# Mutating a minibinder against an endospore appendage protein

The target is the endospore appendages core domain-containing protein from Bacillaceae.

Target sequence: MSCSSSNQNGGNCCPAPQVFTENLCGNLLGPLSAAVWSTVGVSDFAQGTFEIFNSAQSLAVMTGAVGNGVNTAIFTVPAGTTGSVSIRKPAIFTVSVATGDNGTYCINLYKRLLA

Starting binder sequence: PSKEERRKILKKAIKFHFDPFLDFLAENVDDEDDIEEAIENFFESLRKALKNDPEFYEEIKKELKEMAEEEKNQ

Modelled complex:
């Protein structure tokens, strides 16, 4: 408890919170309307960032949504752009891609390690 | 694609996103007040995502509310 009160600009003088990060990416090719990630079979994550890149070759906006039972973050991603949202305790990430459109998604997740 | 075609595609996508979240709420959240709050948060996020087309947002919101009432009454 003593490190944070005595050195607000200091380095790593006490055990940092143990944080594990996971990164997952995949390709998107429409038509697609699916949950691309969910918490079924995974441990509780403290926070996540969910990203969609929509190719400049795409004709329609892609959409993503991330929910956790309390909050939902919906975002649209025009062709040639990247959109992202961050949400606490993410539970499900859904993506919708129109026929013939393509892009990628990436997910960055944080959780505290047991120790 | 025309503006109307893009709206049709986007409306279908938004309804797709809403349906699995309603299912998630029904299975994982017991408190009706918490469910209603989650739905309001969905609408607020949607309003921001559709800020450039508020008439379209209101049209979709009405349809989503009908979906949510149907799920609640089951």
């Amino acid at each position: 408890m003593s490190c944070s009160s005595s050195n607000q600009n200091g380095g790593n003088c006490c055990p940092a919170p143990q944080v594990f990060t996971e990164n997952l990416c995949g390709n998107l090719l429409g038509p697609l309307s699916a949950a691309v990630w969910s918490t079924v079979g995974v441990s509780d994550f403290a926070q996540g960032t969910f990203e969609i890149f929509n190719s400049a070759q795409s004709l329609a906006v892609m959409t993503g949504a991330v929910g956790n039972g309390v909050n939902t973050a919906i975002f649209t991603v025009p062709a040639g752009t990247t959109g992202s949202v961050s949400i606490r305790k993410p539970a499900i990430f859904t993506v919708s891609v129109a026929t013939g459109d393509n892009g990628t998604y990436c997910i960055n997740l944080y959780k505290r390690l047991l120790a | 694609p025309s503006k109307e075609e893009r709206r049709k595609i986007l409306k279908k996508a938004i309804k797709f996103h809403f349906d699995p979240f309603l299912d998630f709420l029904a299975e994982n959240v017991d408190d009706e007040d918490d469910i209603e709050e989650a739905i309001e948060n969905f609408f607020e996020s949607l309003r921001k995502a559709l800020k450039n087309d508020p008439e379209f947002y209101e049209e979709i919101k009405k349809e989503l509310k009908e979906m949510a009432e149907e799920e609640k009454n089951q």

None of these binders has been made or assayed, so all structures and effects on binding are predictions.

## Glutamate 36 to aspartate

The first mutant shortens Glu36, in the binder's second helix, which has no lasting contact with the target. Compared with the starting design, the predicted effect is neutral.

Asp36 makes no lasting contact either. Elsewhere, binder Ala13 and His17 gain contacts with target Thr63 and Ile74, respectively, while binder Phe42 leaves Ile74. Keeping the same charge away from the interface probably changes little, and the mutation is not retained.

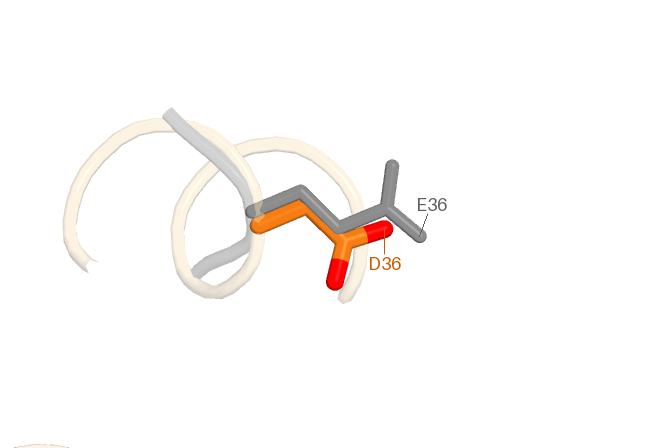
Glutamate 36 to aspartate, with the old side chain gray and the new one orange; target residues, blue in close-ups, are too distant to appear here. The close-ups each come from a single predicted structure, whose polar contacts are dashed; only those that persist from model to model count as bonds in the text.

## Valine 29 to leucine

Val29 lies in the loop after the binder's first helix and rests against target Gly69. Leucine adds one carbon, and its predicted effect is strongly negative.

No reliable bound arrangement emerges, so contacts cannot explain the result. Leucine reaches farther and branches farther from the backbone than valine, which may fit poorly where the two loops meet.

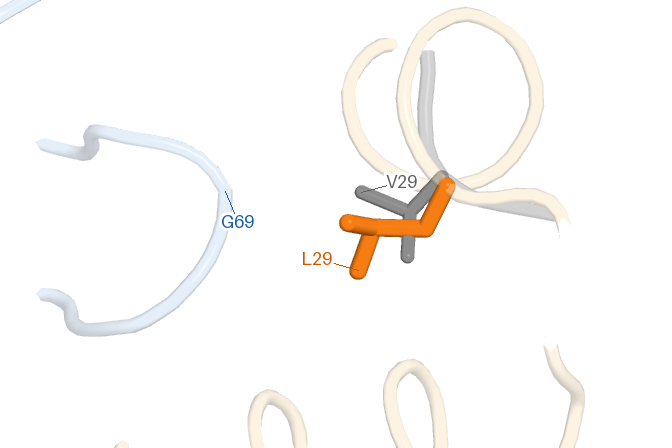
Valine 29 to leucine, beside target Gly69.

## Phenylalanine 21 to asparagine

In the binder's first helix, Phe21 leans on target Thr72. Exchanging its ring for a small polar amide makes essentially no predicted difference.

Asn21 hydrogen-bonds to target Thr94 and the backbone of Ala65, and the binder shifts. Its Phe18 now meets target Thr63 and Ala65, while its Phe16 trades packing against Ser33, Ala34 and Thr94 for a backbone hydrogen bond to Ser33. The gains and losses seem to cancel, and Phe21 stays.

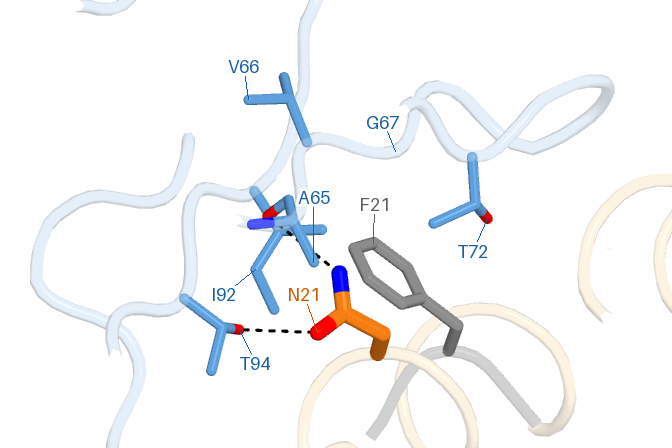
Phenylalanine 21 to asparagine, near target Ala65, Thr72 and Thr94.

## Isoleucine 9 to leucine

Ile9, in the binder's first helix, only grazes target Ala98. With its isomer leucine, predicted binding is about the same.

Leu9 brushes target Ala60 instead. One marginal hydrophobic contact apparently substitutes for another, and the starting design remains the best so far.

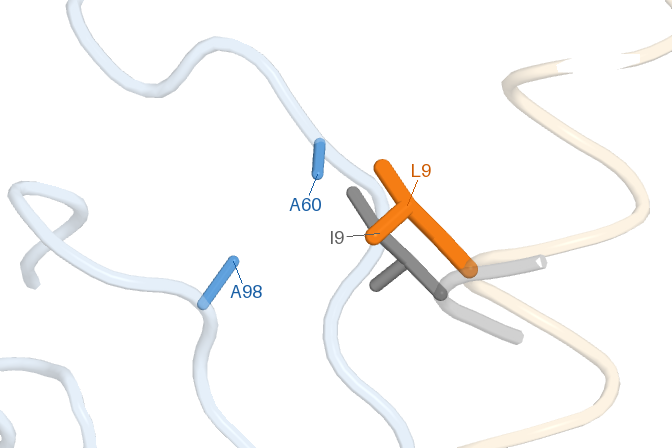
Isoleucine 9 to leucine, with target Ala60 and Ala98.

## Phenylalanine 21 to tryptophan

This mutant enlarges the binder ring that lies against target Thr72. The predicted effect is negative.

Trp21 forms a hydrogen bond to the backbone of target Asn68, but the binder moves. Although its Arg6, Ile9 and Leu10 gain contacts, its His17 loses both packing and a hydrogen bond with target Thr63, and its Phe16 leaves Ser33. Making room for the double ring probably costs more than the new contacts return.

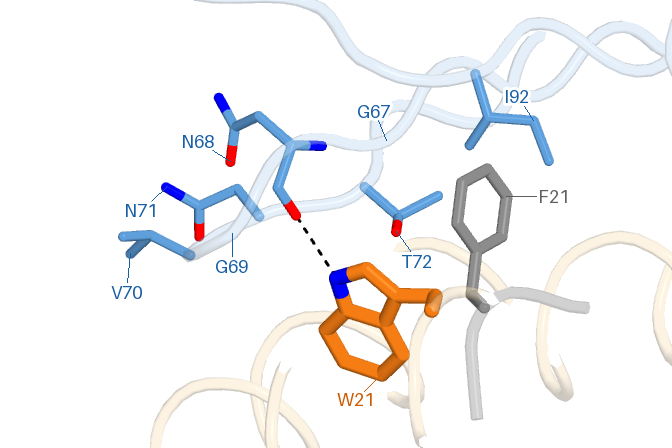
Phenylalanine 21 to tryptophan, alongside target Gly67 through Thr72.

## Leucine 25 to methionine

Leu25, in the binder's first helix, sits against target Gly69. Putting an unbranched methionine here has a negative predicted effect.

Met25 only skims Gly69, although binder Ala13 gains contact with target Thr63. Glycine offers just backbone to pack against, and compact leucine may cover it more steadily than flexible methionine does.

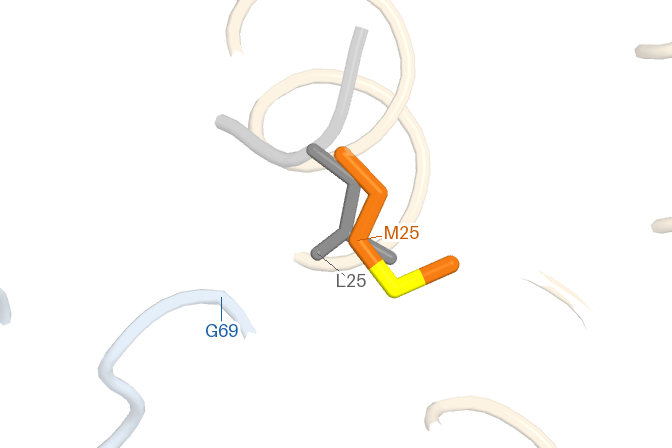
Leucine 25 to methionine, next to target Gly69.

## Histidine 17 to glutamine

His17, in the binder's first helix, hydrogen-bonds to target Thr63 and Thr94 and packs against both, as well as Gly64, Ala65 and Val95. For glutamine in its place, the prediction is strongly negative.

The mutant cannot be placed on the target with confidence. Glutamine can also donate and accept hydrogen bonds, but it lacks a rigid ring. Histidine's shape likely lets it bridge two target strands while holding its polar atoms in position.

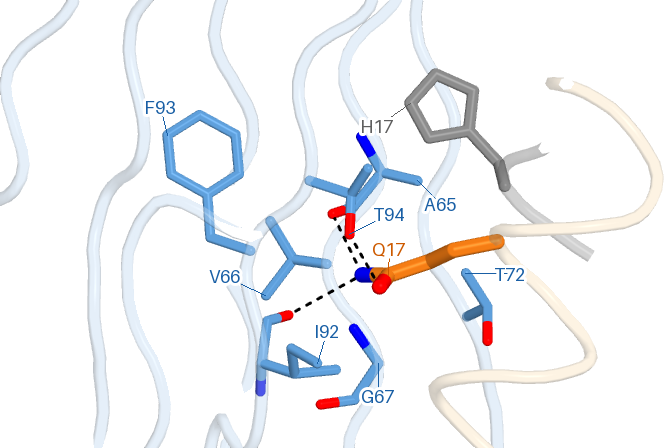
Histidine 17 to glutamine, with target residues including Ala65, Ile92 and Thr94.

## Alanine 13 to leucine

One helical turn before His17, binder Ala13 lightly touches target Thr63 and Ser96. Enlarging it to leucine produces a large negative predicted effect.

There is no dependable model of this complex. A plausible reading is that alanine faces a narrow gap, where leucine would hold the helix off the target. Light contact does not always mean spare room.

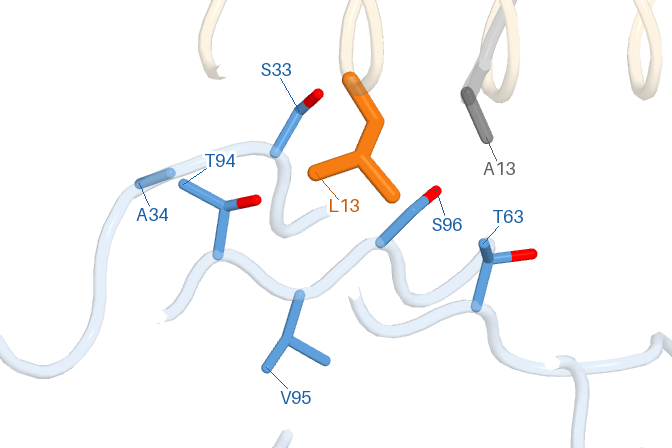
Alanine 13 to leucine, near target Thr63, Thr94 and Ser96.

## Leucine 10 to tyrosine

Leu10, also in the binder's first helix, makes glancing contact with target Thr63 and Thr76. When it becomes tyrosine, the predicted effect is sharply negative.

The binding position is again uncertain, leaving no trustworthy contacts to interpret. The long, rigid ring may crowd the target or disturb the binder's own helix packing.

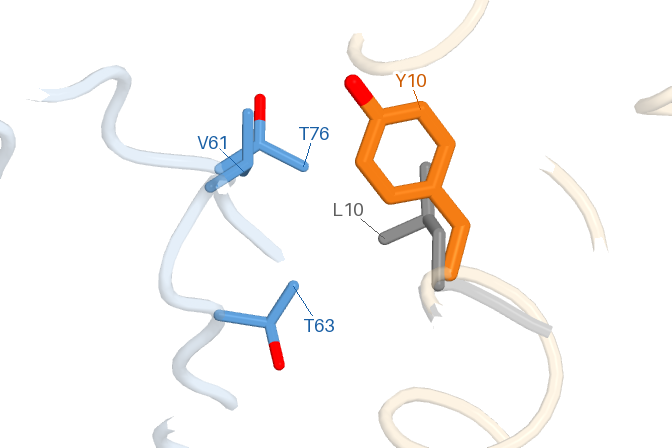
Leucine 10 to tyrosine, overlaid on the earlier design's pose, with target Val61, Thr63 and Thr76.

## Isoleucine 14 to methionine

Ile14 belongs to the binder's first helix and makes no consistent contact with the target. The predicted effect of methionine here is strongly positive.

Met14 lies against target Thr63 and Ile74. Binder Ser45 also gains packing with Ile74, while binder Phe21 loosens from Thr72. Methionine's longer, flexible chain probably reaches a nonpolar patch, formed by threonine's methyl group and the target isoleucine, that Ile14 could not cover. This mutant becomes the best design so far, and Met14 is carried forward.

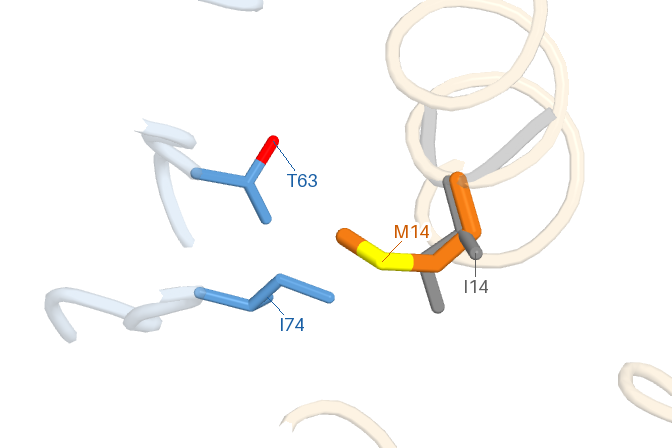
Isoleucine 14 to methionine, with target Thr63 and Ile74.

## Phenylalanine 21 to tyrosine

With Met14 present, binder Phe21 barely reaches target Thr72. Adding a hydroxyl to make tyrosine is strongly negative for predicted binding.

No convincing bound position is found, and the cause is unclear. In this version of the binder, the hydroxyl may be unable to find a partner without disturbing the fit.

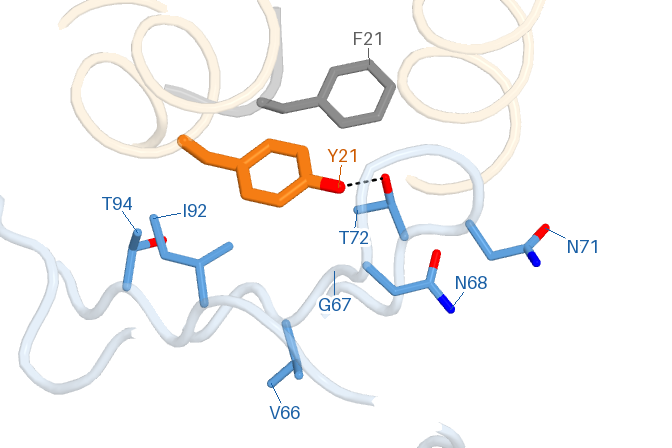
Phenylalanine 21 to tyrosine, near target Gly67, Asn68 and Thr72.

## Alanine 49 to methionine

In the binder's second helix, Ala49 just brushes target Ile74 and Thr76. Extending it to methionine has a markedly negative predicted effect.

Met49 packs against target Ile74, Phe75 and Thr76, so the contacts alone do not explain the loss. The added bulk may strain the way the helix lies along this strand.

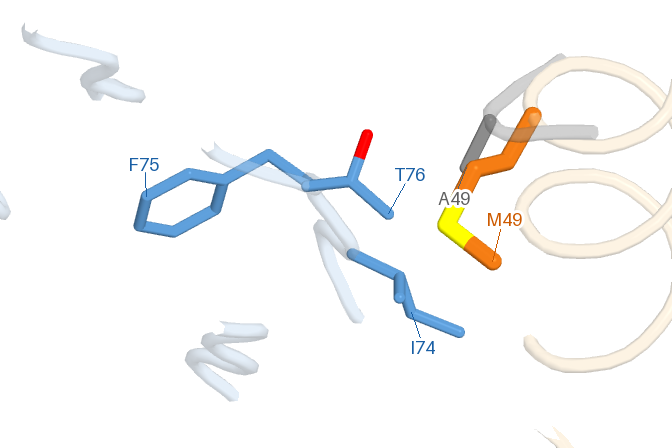
Alanine 49 to methionine, beside target Ile74, Phe75 and Thr76.

## Alanine 49 to asparagine

The same binder alanine, with its faint contacts to target Ile74 and Thr76, now becomes a polar asparagine. The predicted effect is strongly negative.

Asn49 hydrogen-bonds to the backbone of both residues and rests on Ile74. Burying an amide means stripping away its water, a cost the new bonds may not repay. Since nonpolar methionine also fares badly, however, a preference for a small residue is the simpler inference.

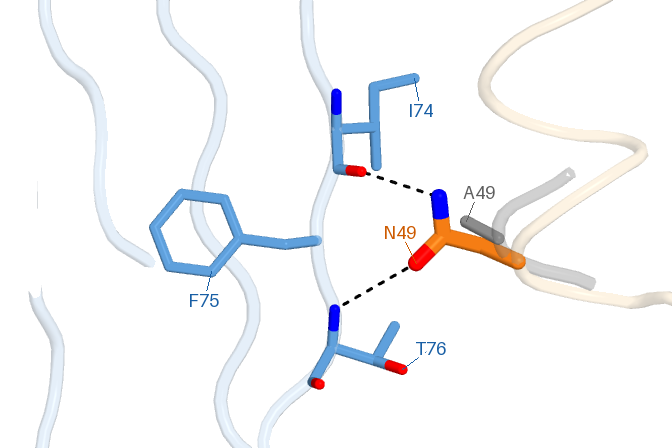
Alanine 49 to asparagine, facing target Ile74 through Thr76.

## Proline 20 to glutamate

Pro20 sits within the binder's first helix and contacts target Thr94. Changing it to glutamate gives a positive predicted effect.

Glu20 still packs against Thr94, and binder Val29 regains contact with target Gly69. No salt bridge appears, so the benefit may come from the backbone. Proline lacks the amide hydrogen needed for regular helical bonding, and glutamate may let the helix settle better. The best design so far now carries Met14 and Glu20.

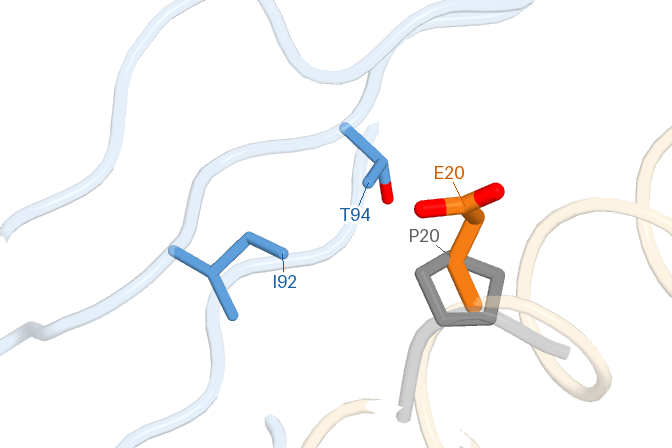
Proline 20 to glutamate, with target Ile92 and Thr94.

## Phenylalanine 21 to tyrosine, beside Glu20

Binder Phe21, still only grazing target Thr72, again becomes tyrosine, now with glutamate as its neighbor. The predicted effect is positive.

Tyr21 lies against target Gly67 and hydrogen-bonds to the backbone of Gly69. Binder Ala13 gains contact with target Thr63, while binder Phe24 and Val29 lose theirs with Gly69.

The two tyrosine mutants differ only at position 20, so the value of this mutation depends on its neighbor. Removing proline may allow the helix to aim the hydroxyl at the target loop. Tyr21 joins Met14 and Glu20 in the best design so far.

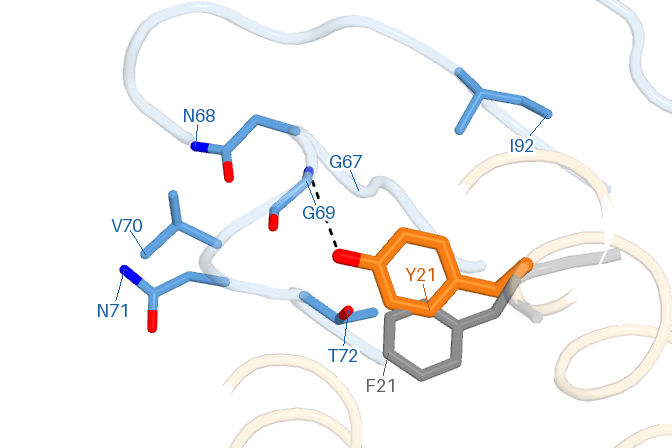
Phenylalanine 21 to tyrosine, with target Gly67, Gly69 and Thr72 among the residues shown.

## Tyrosine 21 to arginine

Binder Tyr21 covers target Gly67 and bonds to the Gly69 backbone. With a long, charged arginine instead, the predicted effect is negative.

Arg21 hydrogen-bonds to target Thr72 and the backbones of Asn68 and Asn71. Binder Ile9 and Leu46 gain contacts with target Ala98 and Ile74, respectively, but binder Leu25 leaves Gly69. The new bonds probably fail to offset the lost packing and the cost of immobilizing a flexible, well-hydrated side chain. Tyrosine is kept.

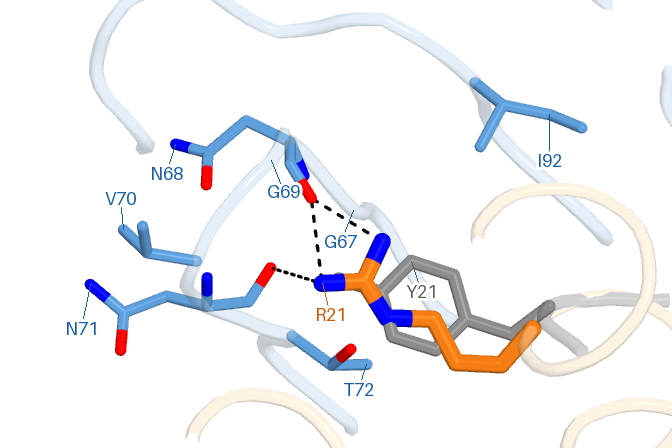
Tyrosine 21 to arginine, near target Asn68, Asn71 and Thr72.

## Asparagine 41 to glutamine

Asn41, in the binder's second helix, hydrogen-bonds to target Asn71 and the backbone of Val70. Lengthening it to glutamine leaves predicted binding about unchanged.

Gln41 only brushes those residues, and binder Ala38 loses contact with Val70. The original bonds may contribute little, as often happens where water competes for the same groups. Asn41 stays.

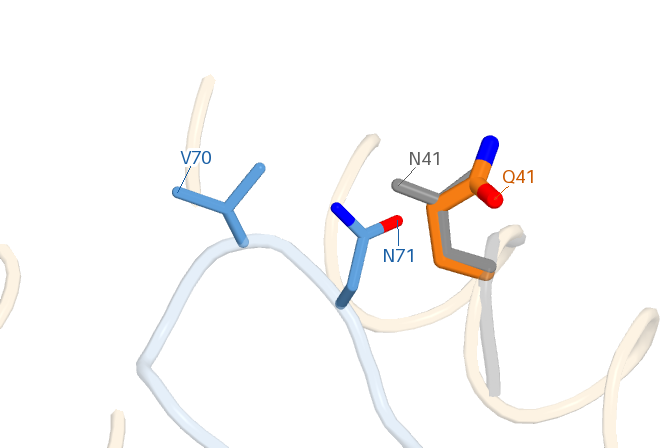
Asparagine 41 to glutamine, beside target Val70 and Asn71.

## The final design and what the target wants

The best design overall combines isoleucine 14 to methionine, proline 20 to glutamate and phenylalanine 21 to tyrosine. Relative to the start, the predicted effect is strongly positive, and the interface is modelled with confidence.

Final binder sequence: PSKEERRKILKKAMKFHFDEYLDFLAENVDDEDDIEEAIENFFESLRKALKNDPEFYEEIKKELKEMAEEEKNQ

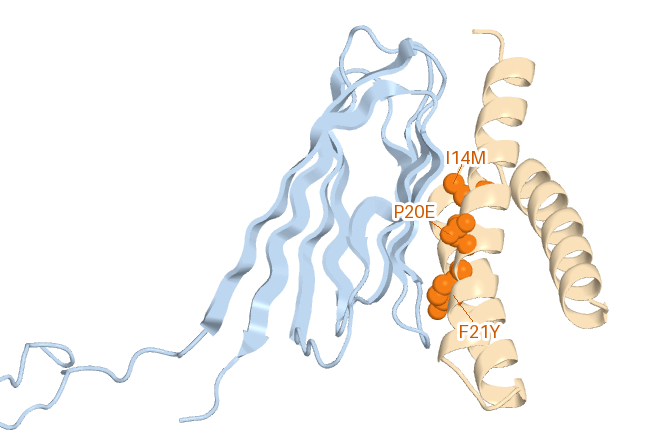
The final complex, with the target pale blue, the binder pale orange and the side chains that differ from the start as orange spheres.

The predictions favor a binder whose first helix lies closely over the target's small side chains and exposed backbone. His17 appears central, bridging target Thr63 and Thr94, with binder Phe16 and Phe24 adding aromatic packing. Position 14 benefits from methionine's hydrophobic reach to target Thr63 and Ile74. Glutamate is favored over proline at 20, and with it in place, tyrosine at 21 can both cover target Gly67 and bond to Gly69. Leucine at 25 and valine at 29 are preferred to the replacements tried.

The second helix follows target Val70 to Ile74 through binder Ala38, Asn41, Phe42, Ser45 and Ala49. Position 49 appears to need a small side chain, whereas 41 tolerates either amide.

The predictions argue against replacing His17 with glutamine, adding bulk at binder positions 10, 13, 29 or 49, and placing tryptophan or arginine at 21, or tyrosine there beside Pro20. On this surface, they favor extra contacts only when the rest of the binder can accommodate them.